Scientist: The target is a thioredoxin domain-containing protein from Rothmandenesvirinae.

Target sequence: MIQKHNKESLKQTLQEHAEVVVRFTAEWCGPCKAFAPAFNEVATDANNNGITFLVIDADANPDITAEYGVRGLPSVLFFIHGQVVGRVAGAMTAEKFREVVSKQFNR

Starting minibinder: NFEELKKEVKALLKELAKEVSEKEEADDPDAAEAFEKMQDKFFDVREIEVKGRKAGDDGSPEMKELKERLRKIRKELNEILN

The predicted pose of the binder on its target:
Amino acid sequence: MIQKHNKESLKQTLQEHAEVVVRFTAEWCGPCKAFAPAFNEVATDANNNGITFLVIDADANPDITAEYGVRGLPSVLFFIHGQVVGRVAGAMTAEKFREVVSKQFNR
Amino acid sequence: NFEELKKEVKALLKELAKEVSEKEEADDPDAAEAFEKMQDKFFDVREIEVKGRKAGDDGSPEMKELKERLRKIRKELNEILN
């Protein structure tokens, strides 16, 4: 499940879903655009049912970006029960990202 | 003033973003360095913007410091863009 969120929507999602993946992006970020297809492929993989995938625009959401200490794009944060359990930075292939997601959630 | 400085700096950031995009499309060997500079300045400005919404009067010590940071970033961006 892929959603574009603001701060209020992120808080609700973190309360409602145990396993959440959040991708930070920006329109000026070339590597972010290159990563988007790989992110979307993994986010729609049936093997990842039960994991909630979100996208946050860092330019439109400076407060959320600052709150989580994001200073590099793309960045992906991994949440279990509303707590950050991991983060990775930089664009990667769908194959690599799938491995990262599996590892973060012990799948 | 703070709002005017912020607008100027954000306009320079937009120019730098365009330069980075052009370097990436051209496979310019300097594209990675340009991207890192853009990213660094972008997040510095976002942090200042957030702090500016929380700061008090335009004359407060906090707001004076934020303006000085914006002036420094403006100078650095002009140097990068030359």
């Amino acid at each position: 499940m892929i959603q574009k969120h603001n701060k209020e929507s992120l808080k609700q999602t973190l309360q409602e879903h145990a396993e959440v993946v959040v991708r930070f992006t920006a329109e000026w970020c070339g590597p972010c655009k290159a990563f988007a297809p790989a992110f979307n492929e993994v986010a729609t993989d049936a093997n990842n049912n039960g994991i909630t995938f979100l996208v946050i625009d860092a330019d439109a959401n400076p407060d959320i970006t600052a709150e989580y200490g994001v200073r590099g794009l793309p960045s992906v944060l991994f949440f279990i029960h509303g707590q950050v359990v991991g983060r990775v930075a930089g664009a990667m292939t769908a194959e690599k990202f799938r491995e990262v997601v599996s590892k973060q959630f012990n799948r | 003033n703070f709002e005017e400085l912020k607008k100027e700096v954000k306009a320079l950031l937009k120019e730098l973003a365009k330069e980075v995009s052009e370097k990436e499309e051209a496979d310019d060997p300097d594209a990675a360095e340009a991207f890192e500079k853009m990213q660094d300045k972008f997040f510095d400005v976002r942090e200042i913007e957030v702090k500016g919404r929380k700061a008090g009067d335009d004359g407060s010590p906090e707001m004076k410091e934020l303006k000085e940071r914006l002036r420094k970033i403006r100078k650095e961006l002009n140097e990068i863009l030359n």

Colleague: All structures and binding outcomes here are computed predictions, not measurements.

Scientist: How does the binder with Phe43→Glu and Arg46→Gln compare with the starting design?

Colleague: It is predicted to bind far more weakly, so the start remains the running best. In the binder's second helix, Phe43 lies against the target's Thr65 and Val70 through Leu73, while Arg46 pairs with target Asp59 and touches Pro62. The variant has no reliable docking position. Putting a charge where a ring was is plausibly costly, but the two mutations' effects can't be separated.

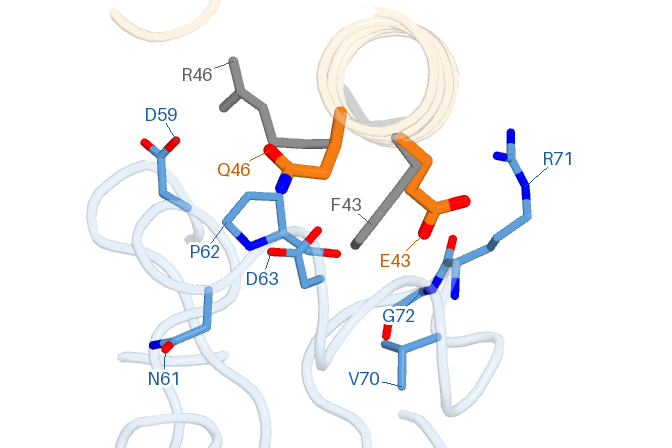
Phe43→Glu and Arg46→Gln overlaid on the earlier pose near target Asp59, Pro62 and Val70 to Gly72, with old side chains gray, new ones orange and target residues blue. The close-ups each come from a single predicted structure, whose polar contacts are dashed; the discussion ignores those that don't recur across predictions.

Scientist: What would you expect from Arg53→Ala?

Colleague: Roughly unchanged binding, so Arg53 stays. Farther along the same helix, it forms a salt bridge with target Asp63, whereas alanine makes no lasting contact. That peripheral charge pair seems to contribute little.

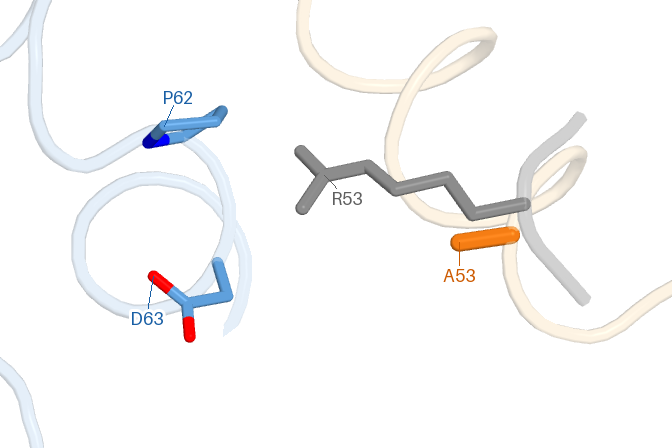
Arg53→Ala beside target Pro62 and Asp63.

Scientist: Should Phe43→Leu boost binding?

Colleague: No, a decline is predicted, and Phe43 stays. Of the ring's target partners, leucine keeps only Arg71. Binder Arg46 picks up target Thr65, but binder Asp44 and Glu47 lose their salt bridges to Arg71, and binder Phe42 leaves target Ala58. Being hydrophobic apparently isn't enough, as this patch seems to need a broad ring.

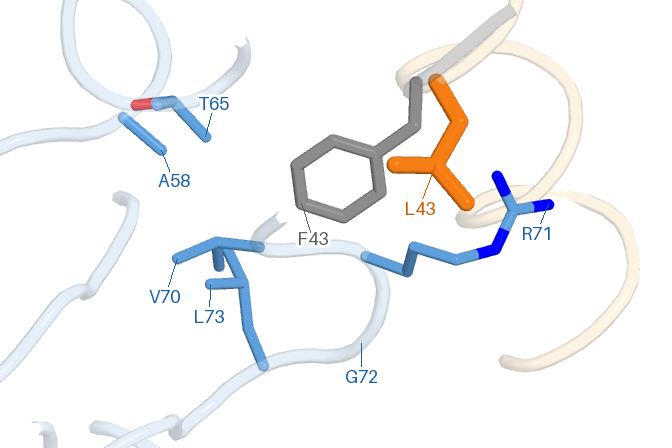
Phe43→Leu with target Ala58, Thr65 and Val70 to Leu73.

Scientist: Is Ala17→Asn a gain, a loss or neutral?

Colleague: A predicted gain, and it becomes the running best. Ala17, in the binder's first helix, only grazes target Trp28, while the longer asparagine rests against it. Binder Phe43 also reaches Trp28, though it lets go of target Gly72, and binder Phe42 loses target Ala58 and Asp59. Enclosing the tryptophan more fully may outweigh those losses.

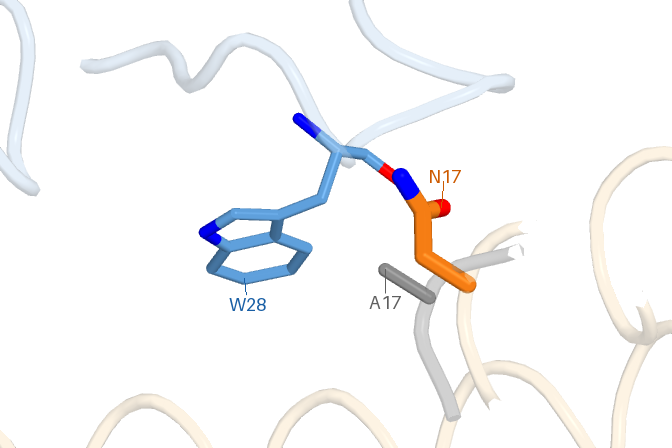
Ala17→Asn next to target Trp28.

Scientist: Which binds more strongly, the running best or its Gln39→Ile variant?

Colleague: The running best, by a wide predicted margin. Binder Gln39 touches target Trp28 and Gly72 and hydrogen-bonds to the backbone of Leu73. Isoleucine touches Trp28 and Leu73, but its side chain cannot make that bond. Binder Phe42 regains target Asp59, yet binder Arg46 loses its bridge there, and binder Phe35 and Phe43 come off Trp28. The amide probably helps hold the helix in position.

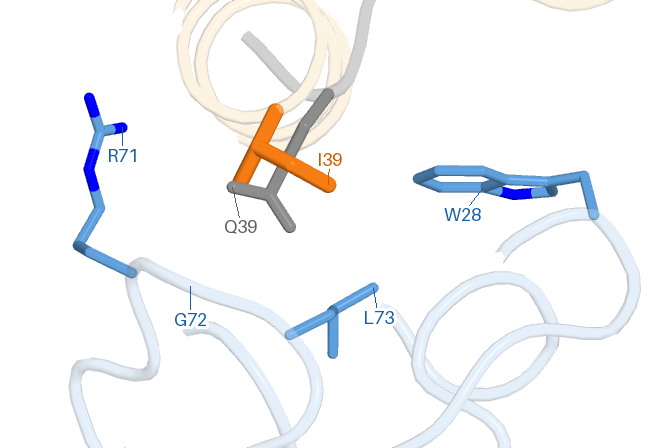
Gln39→Ile among target Trp28, Arg71, Gly72 and Leu73.

Scientist: What should happen with Phe35→Ile?

Colleague: Expect much weaker binding, so it is dropped. Binder Phe35 covers target Trp28, Cys29 and Pro31, while isoleucine finds no stable partner. The binder shifts, bringing its Lys10, Leu13 and Lys14 against Trp28, and its Gln39 loses its contacts, including the backbone hydrogen bond. The ring appears to anchor the whole arrangement.

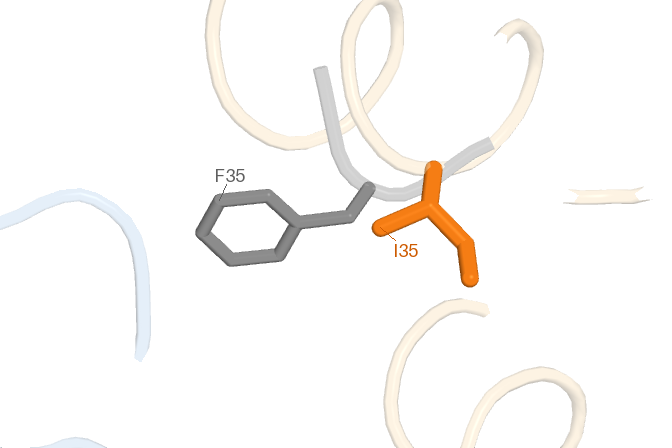
Phe35→Ile with the old binder overlaid on the new pose and no target residue near enough to draw.

Scientist: Would Arg46→Leu strengthen binding?

Colleague: Yes, a boost is predicted, and this is the new running best. Position 46 gives up its salt bridge to target Asp59, and leucine settles against target Pro62 and Thr65. Binder Phe43 also gains a backbone hydrogen bond to target Arg71. A snug nonpolar fit may be worth more here than a charge pair that competes with water.

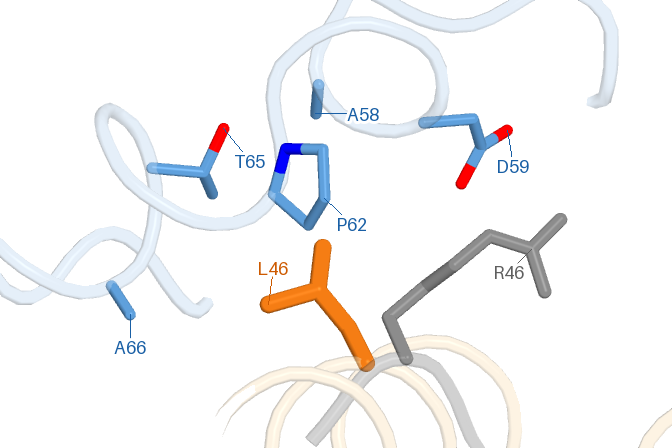
Arg46→Leu with target Ala58, Asp59, Pro62, Thr65 and Ala66.

Scientist: How would you label Glu19→Lys together with Phe42→His?

Colleague: As a computed gain, and both go into the running best. Binder position 19, in the first helix, has no persistent target contact with either side chain. At binder position 42, histidine keeps phenylalanine's contact with target Trp28 and adds a hydrogen bond to it. That is a plausible explanation, but neither mutation appears alone, so neither can take the credit.

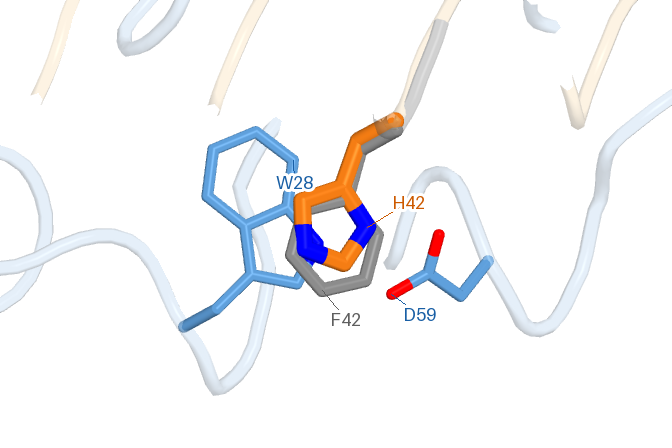
Phe42→His near target Trp28 and Asp59.

Scientist: Where does Phe35→Met stand against the running best?

Colleague: The running best is modelled as stronger and stays. Phenylalanine sits firmly on target Trp28, Cys29 and Pro31, whereas methionine just brushes Trp28, Gly30 and Pro31. A flexible chain probably cannot reproduce the ring's flat surface.

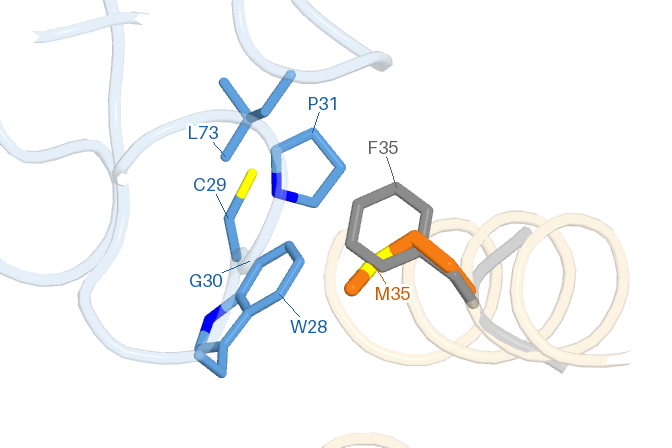
Phe35→Met with target Trp28 to Pro31 and Leu73.

Scientist: What do you expect from Leu46→Ile?

Colleague: Far weaker predicted binding, so Leu46 stays. Leucine fits against target Pro62 and Thr65, but with isoleucine the binder has no dependable placement. Isoleucine branches closer to the backbone, which could spoil the fit or strain the helix, though there are no contacts to confirm that.

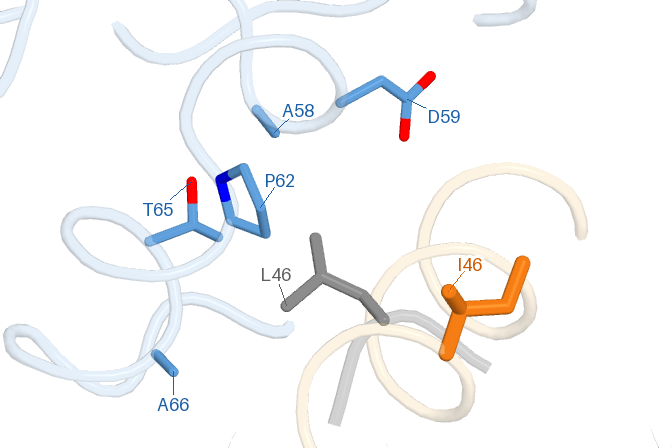
Leu46→Ile overlaid on the earlier pose, with target Ala58, Asp59, Pro62, Thr65 and Ala66.

Scientist: Should Gln39→Lys with Phe43→Leu help?

Colleague: No, expect a steep decline, and neither is kept. In the running best, Gln39 bonds to the target's Leu73 backbone, and Phe43 spans target Trp28, Thr65, Val70, Arg71 and Leu73. The variant yields no trustworthy pose. Leucine was already unfavorable in the starting design, and lysine may add to the damage, but its share isn't isolated.

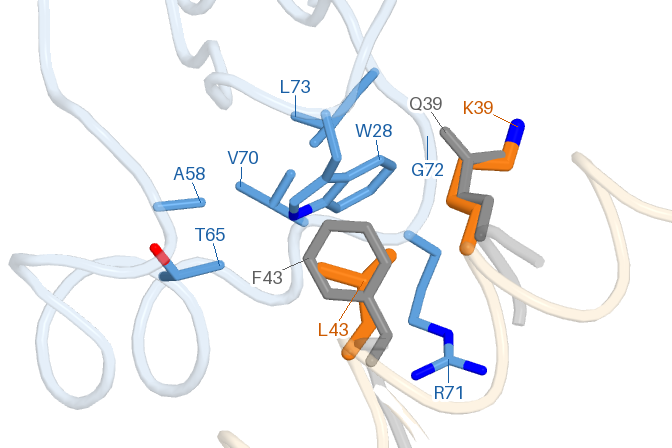
Gln39→Lys and Phe43→Leu with target Trp28, Ala58, Thr65 and Val70 to Leu73.

Scientist: Gain, loss or neutral for Glu47→Asp?

Colleague: Neutral in the prediction, so Glu47 remains. It forms a salt bridge with target Arg71, which the shorter aspartate doesn't sustain. The bridge seems dispensable, perhaps because binder Asp44 also pairs with that arginine.

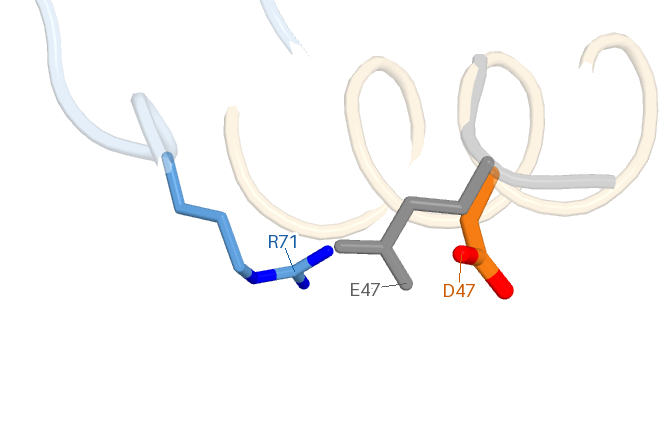
Glu47→Asp beside target Arg71.

Scientist: Rank Gln39→Arg plus Phe43→Leu against the running best.

Colleague: The running best is predicted to bind more strongly, and it stands. Arginine keeps glutamine's contacts with target Trp28 and Gly72 but lacks the hydrogen bond to Leu73. Leucine again touches only target Arg71, and binder Glu47 loses its bridge to that residue. The decline is milder than with lysine at 39, possibly because arginine preserves some packing, but leucine alone could account for it.

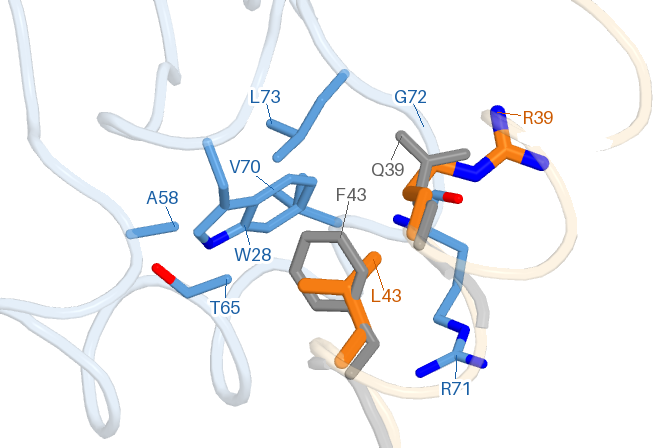
Gln39→Arg and Phe43→Leu with target Trp28, Ala58, Thr65 and Val70 to Leu73.

Scientist: And what would Phe35→Leu do?

Colleague: Expect much weaker binding, so Phe35 stays. Leucine holds on to target Pro31 but loses Trp28 and Cys29. Along with isoleucine and methionine, it suggests that this site needs aromatic shape as well as hydrophobicity.

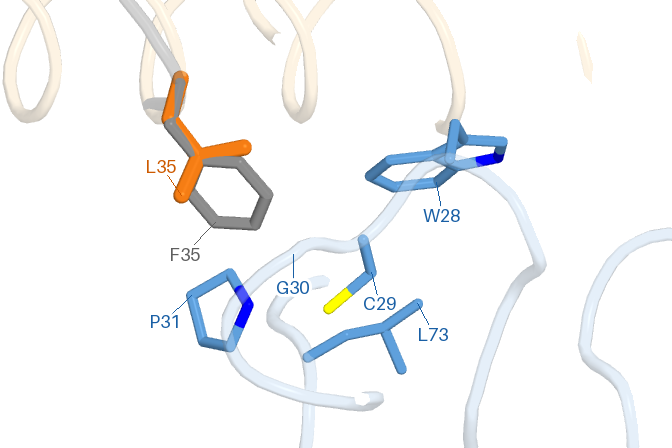
Phe35→Leu with target Trp28 to Pro31 and Leu73.

Scientist: Is Asp40→Glu likely to improve binding?

Colleague: No, expect essentially no change, and Asp40 is retained. Either acid at this binder position only skims target Arg71, so the extra length brings no useful new contact.

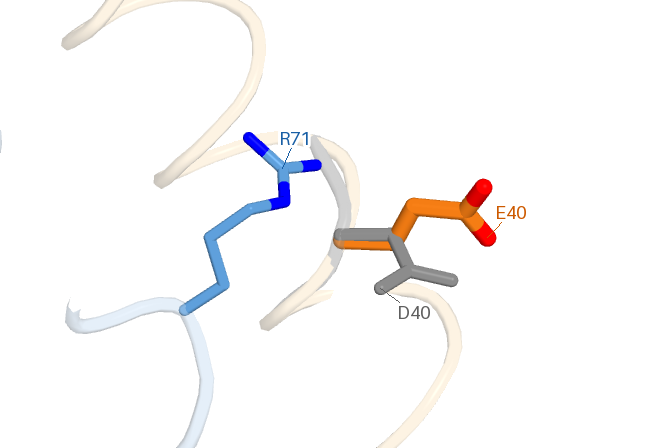
Asp40→Glu near target Arg71.

Scientist: How would you classify Glu49→Ala?

Colleague: As predicted to be neutral, leaving the running best unchanged. Binder Glu49 makes only glancing contact with target Pro62, and alanine has no consistent contact. There was apparently little to lose.

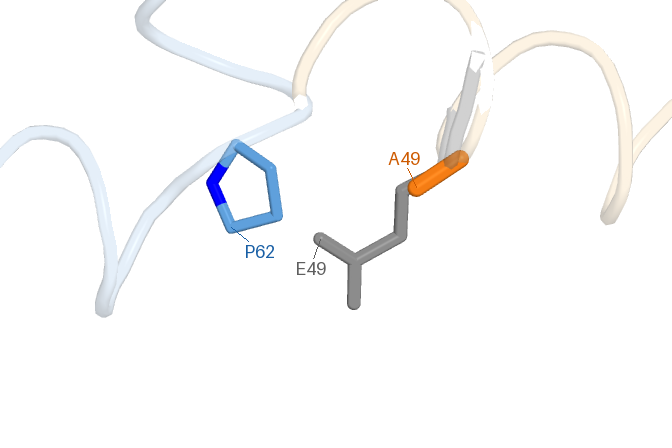
Glu49→Ala near target Pro62.

Scientist: Which is stronger, Leu46→His or the running best?

Colleague: The running best is computed to be far stronger, so leucine stays. Histidine keeps target Pro62, reaches Ala58 and Asp59, and hydrogen-bonds to Asp59. However, it loses Thr65, and binder Arg53 loses its bridge to target Asp63. That bridge seemed expendable earlier, so a poorer fit at 46 is the likelier cause, despite the new hydrogen bond.

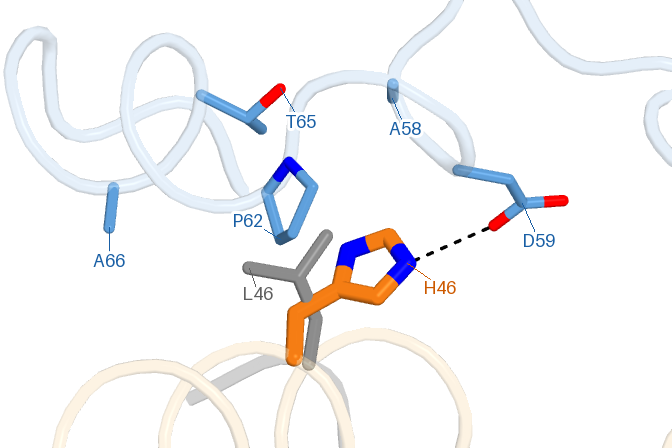
Leu46→His with target Ala58, Asp59, Pro62, Thr65 and Ala66.

Scientist: Which design is best overall?

Colleague: The one carrying Ala17→Asn, Glu19→Lys, Phe42→His and Arg46→Leu. It is predicted to bind far better than the start, with a confidently modelled interface.

Final sequence: NFEELKKEVKALLKELNKKVSEKEEADDPDAAEAFEKMQDKHFDVLEIEVKGRKAGDDGSPEMKELKERLRKIRKELNEILN

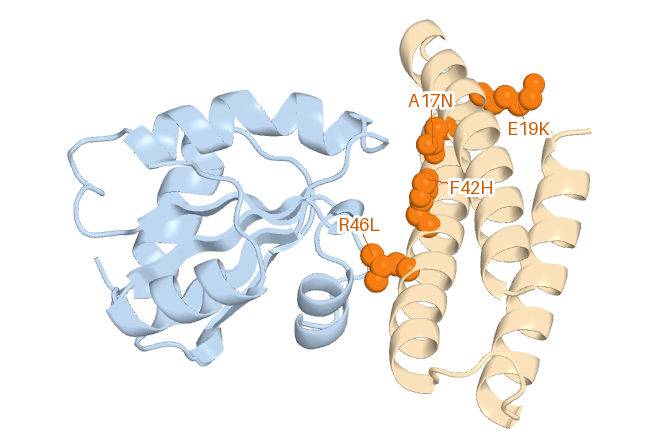
The whole final complex, with the target pale blue, the binder pale orange and side chains that differ from the start as orange spheres.

Scientist: So what does this target want from a binder?

Colleague: The predictions favor surrounding the target's Trp28 while covering its Val70 to Leu73 loop and the helix bearing Pro62 and Thr65. On the binder, that means phenylalanine at 35, over target Trp28, Cys29 and Pro31, and another at 43, against the loop. Between them, glutamine at 39 supplies a hydrogen bond to the target's Leu73 backbone. Leucine suits 46, facing target Pro62 and Thr65. Binder Asn17, Met38 and His42 complete the enclosure of Trp28, though Met38 was never varied and His42 is favored only together with Lys19.

Binder positions 40, 47, 49 and 53 look tolerant, at least of the single mutations tried, even where a salt bridge disappears. The predictions argue against swapping the ring at 35 or 43 for a nonaromatic side chain, giving up the hydrogen bond at 39, or putting isoleucine or histidine at 46.